# Swaps in a minibinder for an outer membrane beta-barrel

The target is an outer membrane beta-barrel protein from the Bacteroidota/Chlorobiota group.

Target sequence: MKSIFMLLIFYSLTYSQSEFMTGNNLGIGAAYTYSANDISKSSSVEGVITFIGTIDLSLQFSTGTVDINGKTKSSSTTFHFAFNLKRHNPTLNIKFLLGYQAGSIEENYNNAKMNSSGFLVGAGFYPTFIKSQSFFWMGAIELLYGFNSVAPANVPQNSKPIDTRMISVGFNLGSTILPRFILVLSPFISKDLINEEISVFYGISARMIFSFGLIEQ

Starting binder: MSKDDKKSDREKRLDELMDKIKEQFLTFFLTYLLKMTDKMDVDFAELMLNLMEWAAKDQGIEDEDIKELLKKLKKKIKKLRKKRDDDDDDDDDD

Structure prediction before any mutation:
């Protein structure tokens, strides 16, 4: 039983937006993420709402392919709730995350369909290296653990627990291009800590953030 | 300067509210984590515990409920690690 089902969640790591904001009452953002390794590719889109630079709520839709047994396609929807413990810290932001994912995996070789769902817990560290009025450069270290249940779509009672455990390391490079509009590019690498045979993933996120009540007024 | 003082007071009150919510969120998160450690890889659980202990110390969190939950989680992870180490040694020796 190869753990190809673990790819549904991990390549959709969230770079939420509270760590990019200072003194804002409300932020709304969207992100696109692409990641890949030697056998897989994934894309995701995400919407995020941030309150007072502290609470992130996000909804993420992901799709991916794994080149095993002729090709496996996956899709998932993930909800994230994150809380920034060091809100407005100029040098370090620390977040803890709870989430829930639901998705499916379809093997093209045999037309088999598997459904997955589960709860996620995570933590993130975002040290600030450079911050100015119009530009910032942060690190991003994120950990994610998923308690997933996977079952054949036609036999849902045959569910099996499949855990996911990811670490991600990257950068957040942001710029204010217009008043209240922030663009962030986030290159990263990530690794599955349970399945050592799975190669390192590399990816990039592009994020747009619109903020209300910014300091610029 | 009174308007600036009023805005600063509002921000301070919001920060105090968010600090209380922060402690409640940590309590909920630790309670959930404590319940789920039996199903979690012990190495990852220990990493999460160490990060949460560091974060709580860095933030100056003195809530006794949070400290008690951290102690319970630490004890549970220590027990789970001993069980896994004993099982691994038995398999290797046999």
């Amino acid at each position: 039983m190869k753990s190809i089902f673990m790819l549904l969640i991990f390549y959709s790591l969230t770079y939420s937006q509270s760590e990019f904001m200072t003194g804002n009452n409300l932020g709304i953002g969207a992100a696109y993420t692409y990641s890949a390794n030697d056998i897989s590719k994934s894309s995701s889109v995400e919407g995020v709402i941030t309150f007072i630079g502290t609470i992130d709520l996000s909804l993420q839709f992901s799709t991916g392919t794994v080149d095993i047994n002729g090709k496996t396609k996956s899709s998932s929807t993930t909800f994230h709730f994150a809380f920034n413990l060091k809100r407005h810290n100029p040098t370090l932001n620390i977040k803890f995350l709870l989430g829930y994912q639901a998705g499916s995996i379809e093997e093209n070789y045999n037309n088999a369909k598997m459904n997955s769902s589960g709860f996620l817990v995570g933590a993130g560290f975002y040290p600030t290296f450079i911050k100015s009025q119009s530009f910032f450069w942060m690190g991003a270290i994120e950990l994610l653990y998923g308690f997933n249940s996977v079952a054949p779509a036609n036999v849902p009672q045959n569910s099996k627990p499949i855990d996911t455990r990811m670490i991600s390391v990257g950068f957040n490079l942001g710029s204010t291009i217009l008043p209240r509009f922030i663009l962030v590019l986030s290159p990263f690498i990530s690794k599955d800590l349970i399945n050592e045979e799975i190669s390192v993933f590399y990816g990039i996120s592009a994020r747009m953030i619109f903020s209300f009540g910014l300091i610029e007024q | 300067m009174s308007k600036d003082d009023k805005k600063s007071d509002r921000e301070k009150r919001l920060d105090e509210l968010m600090d209380k919510i922060k402690e409640q969120f940590l309590t909920f998160f630790l309670t959930y984590l404590l319940k789920m450690t039996d199903k979690m890889d012990v190495d990852f659980a220990e990493l999460m515990l160490n990060l949460m202990e560091w974060a709580a110390k860095d933030q100056g969190i003195e809530d006794e409920d949070i400290k008690e939950l951290l102690k319970k989680l630490k004890k549970k992870i220590k027990k789970l690690r001993k069980k896994r180490d004993d099982d691994d040694d038995d398999d290797d020796d046999d």

Nothing here is measured in a lab: structures are computed, and each outcome is judged by a predicted interface score.

## Y32F

Q: What does Y32F, in the binder's first helix, do?

A: The variant is superior by the score and becomes the template. The starting binder has no reliable placement, whereas Phe32 rests against the target's Phe119, Val121 and Phe147. This greasy patch probably prefers a ring without a hydroxyl.

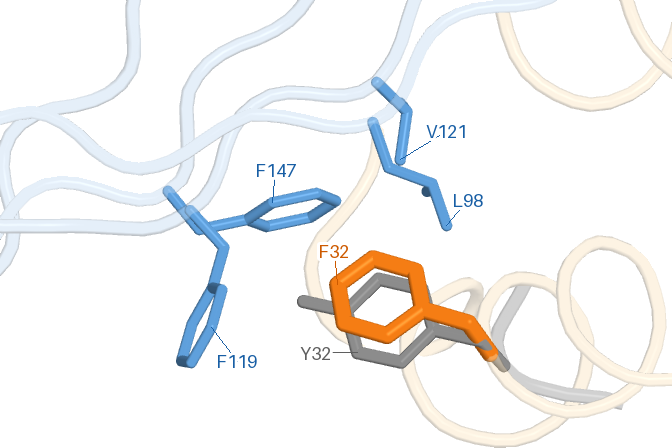
Y32F, old side chain gray and new orange, with target Leu98, Phe119, Val121 and Phe147 in blue. Each close-up shows one of several predicted models, with close polar atoms joined by dashes; only those that persist from model to model count as bonds in the text.

## F29W, F44W and L51E

Q: How do F29W in helix 1 and F44W and L51E in helix 2 fare?

A: They are far inferior by the score, and no dependable complex emerges. In the template, Phe29 meets target Phe96, Leu98 and Val121, Phe44 meets target Tyr145 and Arg165, and Leu51 grazes target Phe96 and Leu143. Larger rings or a charge near hydrophobic groups could be responsible.

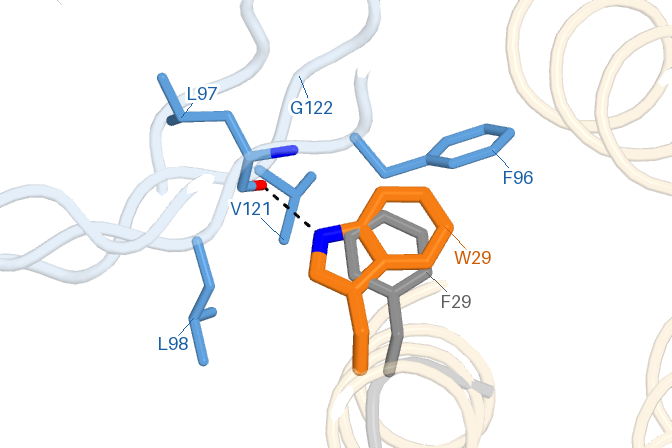
F29W beside target Phe96, Leu98 and Val121.

## A55N

Q: What follows from A55N in helix 2?

A: By the score it is inferior. Ala55 sits against target Phe96, and with asparagine the binder's placement becomes uncertain. A polar amide likely suits that ring poorly.

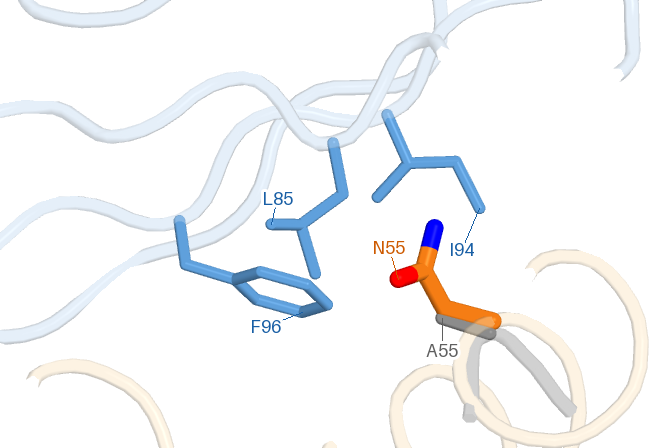
A55N near target Leu85, Ile94 and Phe96.

## L14V, M40E and L47Q

Q: What comes of L14V in helix 1, M40E in the loop and L47Q in helix 2?

A: The result is far inferior, with no credible docking. Leu14 touches target Ile52, Met40 target Tyr145 and Phe147, and Leu47 target Leu143. Each swap shortens or polarizes a hydrophobic contact, so any might contribute.

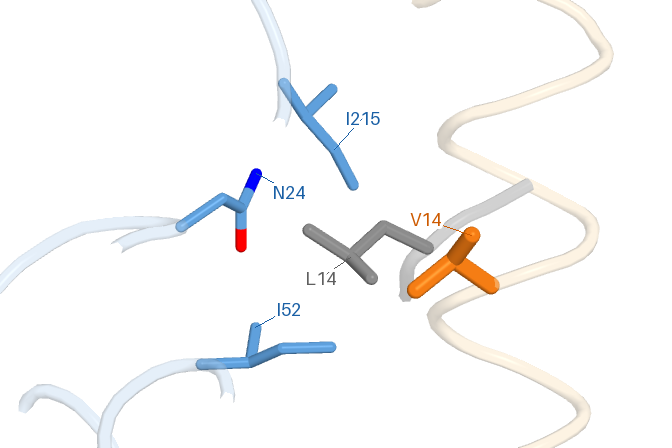
L14V with target Asn24, Ile52 and Ile215.

## M18L, L34I and L47E

Q: How do M18L and L34I in helix 1 perform with L47E?

A: This variant is far superior by the score, and all three swaps enter the template. Glu47 trades packing against target Leu143 for a salt bridge with target Arg165. Residue 18 keeps target Ile52 and exchanges Thr54 for Arg87, while residue 34 makes no lasting contact either way. The binder's Ile21, Asp41 and Phe44 also gain target Phe83, Tyr145 and Val121, respectively, though Asp41 stops packing against Arg165. The charge pair is a plausible cause, but it is not isolated here.

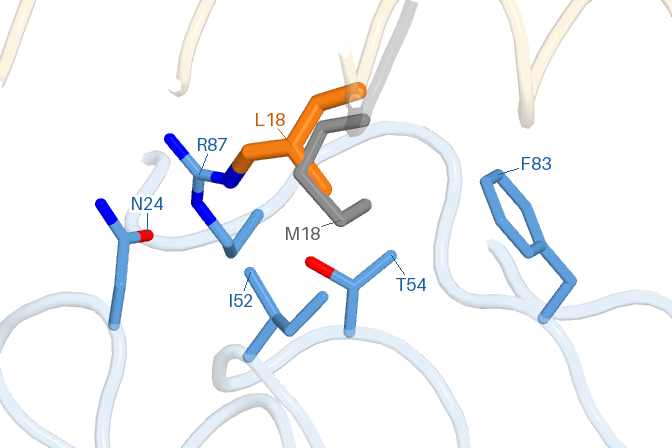
M18L among target Ile52, Thr54 and Arg87.

## I21W, M40F and F44D

Q: What happens with I21W in helix 1, plus M40F and F44D?

A: The score rates them far inferior, and the binder finds no convincing position. Ile21 lies against target Phe83, Met40 against target Tyr145 and Phe147, and Phe44 across target Val121, Leu143, Leu144, Tyr145 and Arg165. Aspartate cannot cover so much surface, and the added rings may crowd their neighbors.

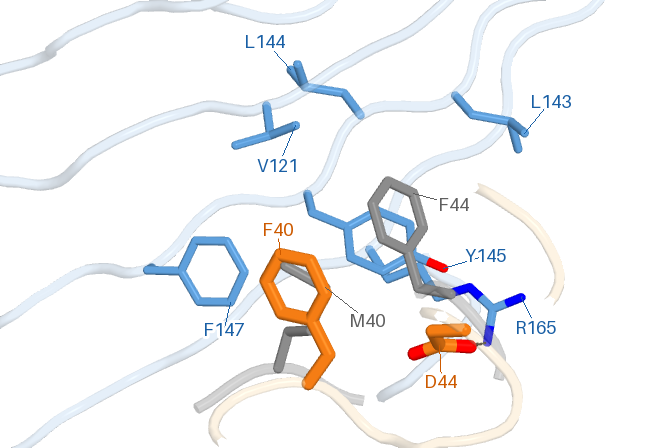
F44D and M40F by target Leu143, Tyr145, Phe147 and Arg165.

## L18Y, M40A and M52H

Q: Where do L18Y, M40A and the helix 2 swap M52H leave the design?

A: It is far inferior by the score, without a trustworthy pose. Leu18 contacts target Ile52 and Arg87, while the binder's Met40 and Met52 lean on target aromatics (Tyr145 and Phe147, and Phe96, respectively). Losing those flexible, nonpolar methionines may matter.

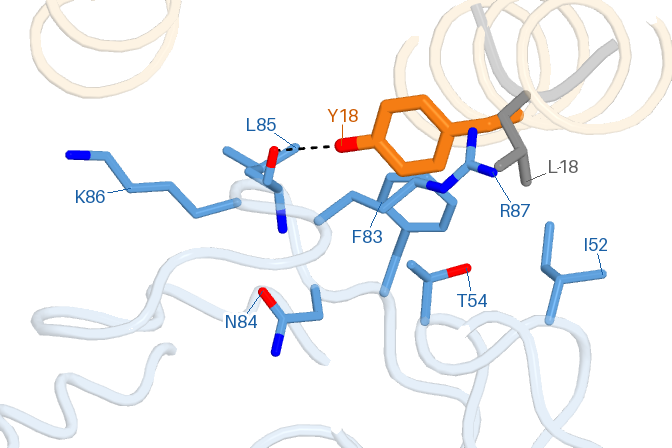
L18Y near target Ile52, Phe83 and Arg87.

## E47K

Q: What does the charge reversal E47K do?

A: It proves far inferior. The salt bridge with target Arg165 disappears, and Lys47 finds no stable partner. The binder's Phe44 also loses target Val121 and Leu144, and its Asp41 shifts from Tyr145 to Arg165. Repulsion between lysine and arginine is a likely explanation.

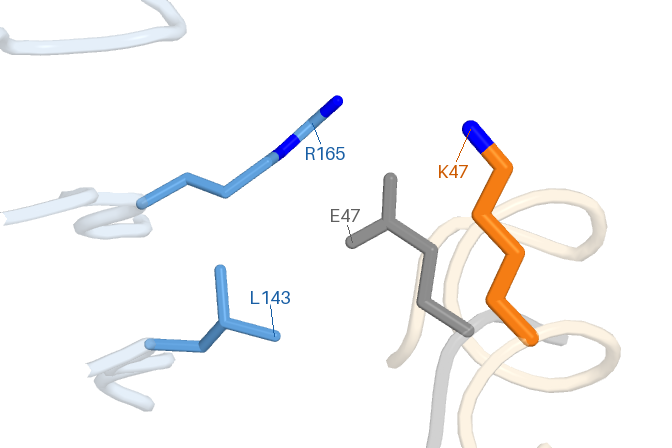
E47K with target Leu143 and Arg165.

## F29M, M52I and D58R

Q: How does F29M fare with M52I and D58R in helix 2?

A: By the score the trio is far inferior, and its docking is unresolved. The binder's Phe29 and Met52 both contact target Phe96, and Asp58 forms a salt bridge with target Lys86. Reversing that charge could hurt, as could reshaping the packing.

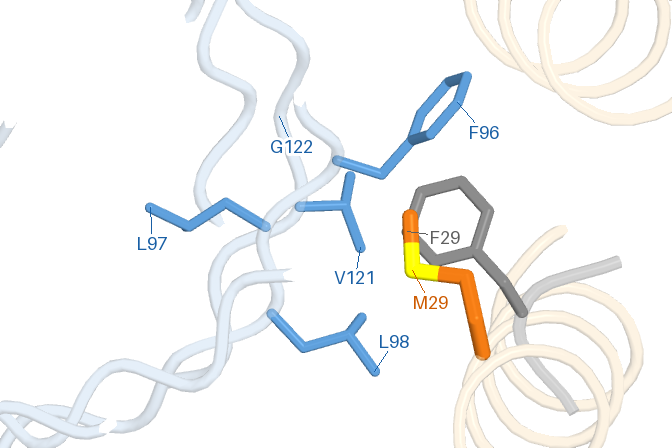
F29M beside target Phe96, Leu98 and Val121.

## F29I, F44M and E47L

Q: What is the effect of F29I, F44M and E47L?

A: The variant ranks as far inferior. Ile29 only brushes target Phe96, Leu97 and Leu98, and Met44 keeps just Tyr145 of the phenylalanine's partners. Leu47 returns to target Leu143, giving up the Arg165 salt bridge, and the binder's Met48 loses target Phe96 and Ala123. Hydrophobicity alone seems not to replace two rings and a charge pair.

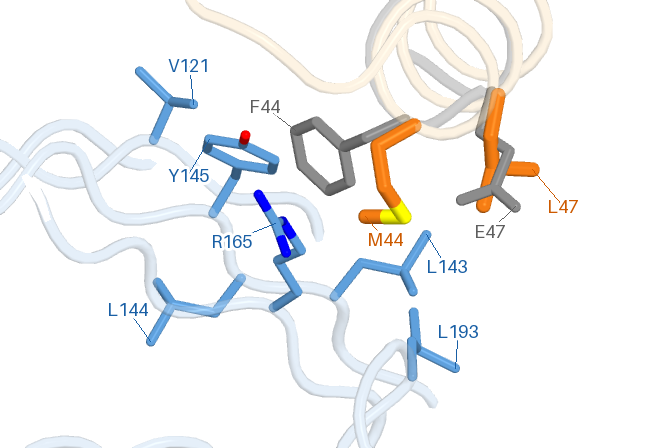
F44M and E47L with target Leu143, Tyr145 and Arg165.

## I21T, F29N and Q59V

Q: What about I21T and F29N, with Q59V in helix 2?

A: They are far inferior by the score, leaving no reliable complex. Polar groups replace Ile21, against target Phe83, and Phe29, against target Phe96, Leu98 and Val121. Valine also cannot make Gln59's hydrogen bond to the backbone of target Leu85. Any of these changes might contribute.

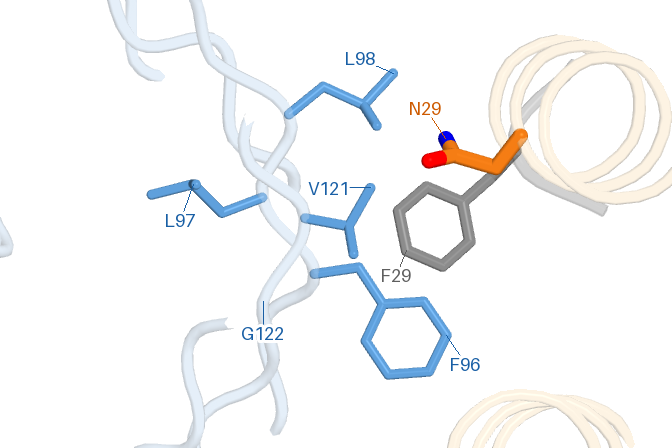
F29N near target Phe96, Leu98 and Val121.

## L18Y

Q: What does L18Y do alone?

A: It is about level by the score, so the template keeps leucine. Tyr18 retains target Ile52 and Arg87, adds Thr54 and Phe83, and hydrogen-bonds to the backbone of Asn84. The contacts do not explain why this brings no gain. The earlier loss with L18Y probably involves M40A or M52H.

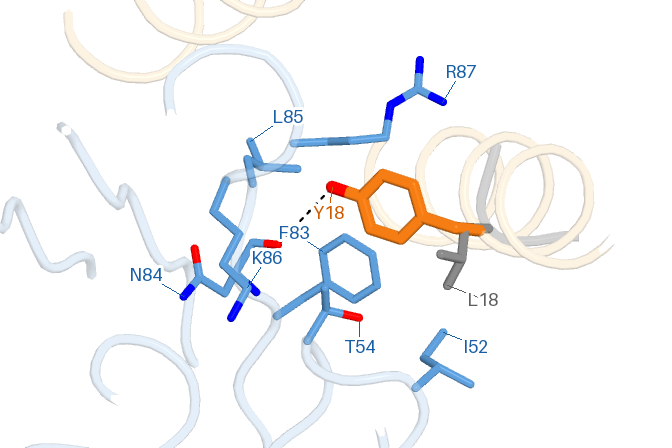
L18Y among target Ile52, Thr54, Phe83, Asn84 and Arg87.

## L14R, F44L and E47Q

Q: How do L14R, F44L and E47Q compare with the template?

A: They come out far inferior, with the binder's position in doubt. Leu14, against target Asn24 and Ile52, becomes charged, and the broadly packed Phe44 loses its ring. Neutral glutamine cannot keep Glu47's salt bridge with target Arg165. Their separate effects are unknown.

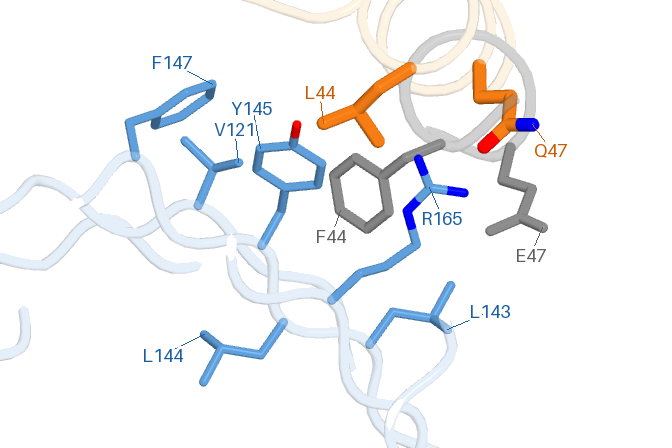
F44L and E47Q by target Leu143, Tyr145 and Arg165.

## F32H

Q: What results from F32H?

A: The score marks it far inferior. Phe32 presses on target Leu98 and Phe147, whereas His32 merely skims Leu98. Other helix 1 contacts rearrange, with the binder's Ile21 and Phe25 losing target Phe83 and Phe96, respectively. Together with the tyrosine result, this suggests the site disfavors polar rings.

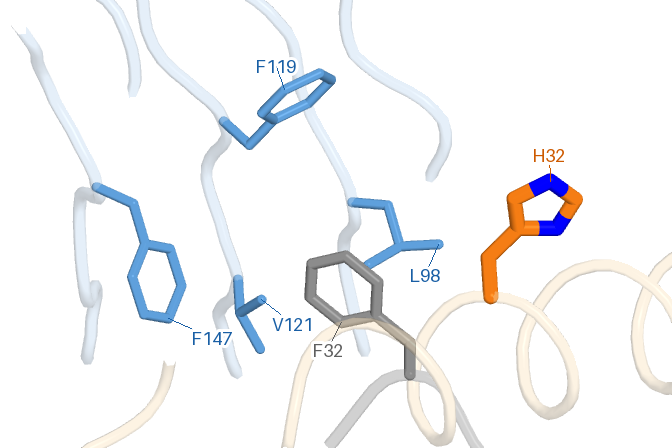
F32H with target Leu98, Val121 and Phe147.

## D19N, I21L and L51I

Q: What do D19N and I21L in helix 1 do alongside L51I?

A: The combination is superior by the score and becomes the template. Ile51 keeps target Phe96 and adds Phe125, while the binder's Trp54 lets go of target Leu92 and Phe125. Residue 21 stays on target Phe83, and residue 19 has no persistent partner before or after. A better hydrophobic fit is possible, but no single swap can be credited.

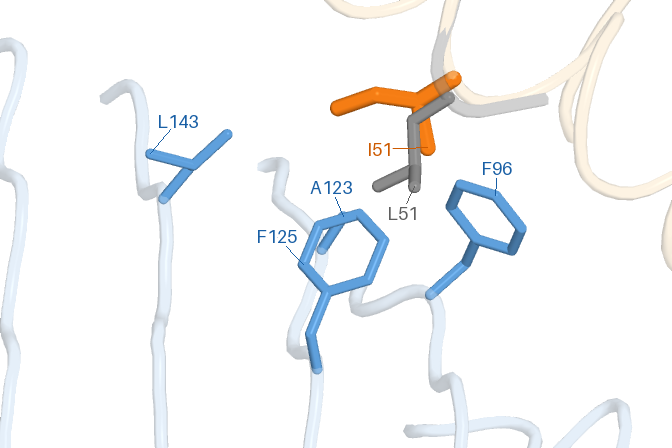
L51I near target Phe96, Ala123, Phe125 and Leu143.

## D41Y, F44D and A55W

Q: How does the loop swap D41Y fare with F44D and A55W?

A: This variant is inferior by the score. Tyr41 keeps the backbone hydrogen bond to target Tyr145 but not Asp41's salt bridge with target Arg165. Asp44 now pairs with that arginine in place of Glu47, and lacks Phe44's contacts with target Val121 and Leu144. Residue 55 moves from target Phe96 to Phe83 and Leu85. The new contacts apparently fail to offset the lost ones.

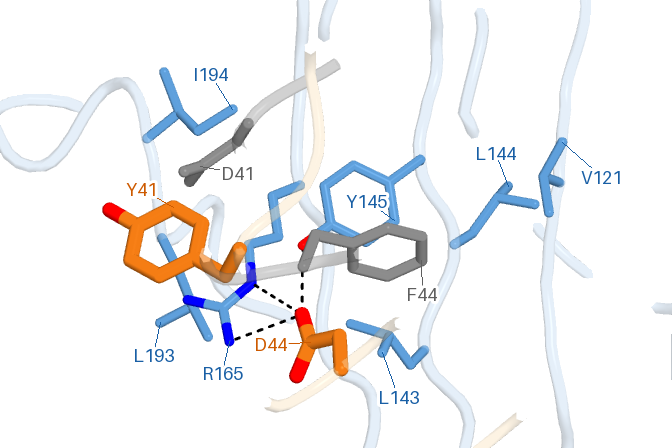
F44D and D41Y with target Val121, Tyr145 and Arg165.

## S2P

Q: What does S2P, at the start of helix 1, change?

A: The score is essentially unchanged, and the template stays. Neither serine nor proline holds a contact with the target, which probably explains the tie.

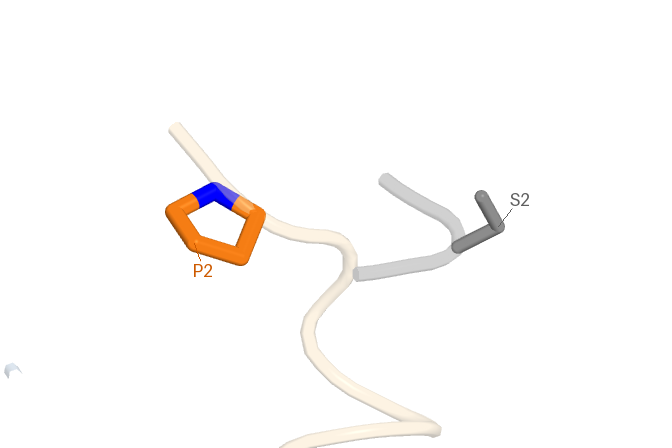
S2P, with the old binder overlaid on the new pose and no target residue close enough to draw.

## What this target wants

The best design carries M18L, D19N, I21L, Y32F, L34I, L47E and L51I. It is far superior to the start by the score, with a confidently predicted interface.

Final binder: MSKDDKKSDREKRLDELLNKLKEQFLTFFLTFLIKMTDKMDVDFAEEMLNIMEWAAKDQGIEDEDIKELLKKLKKKIKKLRKKRDDDDDDDDDD

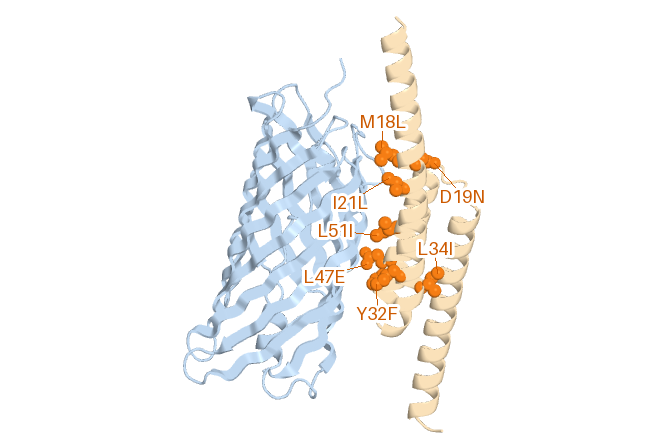
The final complex, target pale blue and binder pale orange, with side chains that differ from the start as orange spheres.

The predictions favor broad nonpolar coverage of the target's strands. In helix 1, the binder's Phe25, Phe28, Phe29 and Phe32 together cover target Phe81, Phe83, Phe96, Leu98 and Val121. Binder Met40 and Phe44 lie against target Tyr145, while Met48, Ile51, Met52 and Ala55 gather around target Phe96. Leucine suits binder positions 14, 18 and 21, and 18 also accepts tyrosine.

The predictions also favor acids facing the target's positive charges: binder Asp41 and Glu47 with Arg165, Asp58 with Lys86, and Asp15 with Arg87.

The clearest things to avoid, each shown by a single swap, are a polar ring at binder position 32, lysine at 47 and asparagine at 55. Every variant that replaces the binder's Phe29, Met40, Phe44 or Met52 is also inferior, so the predictions favor keeping them, though none is tested alone.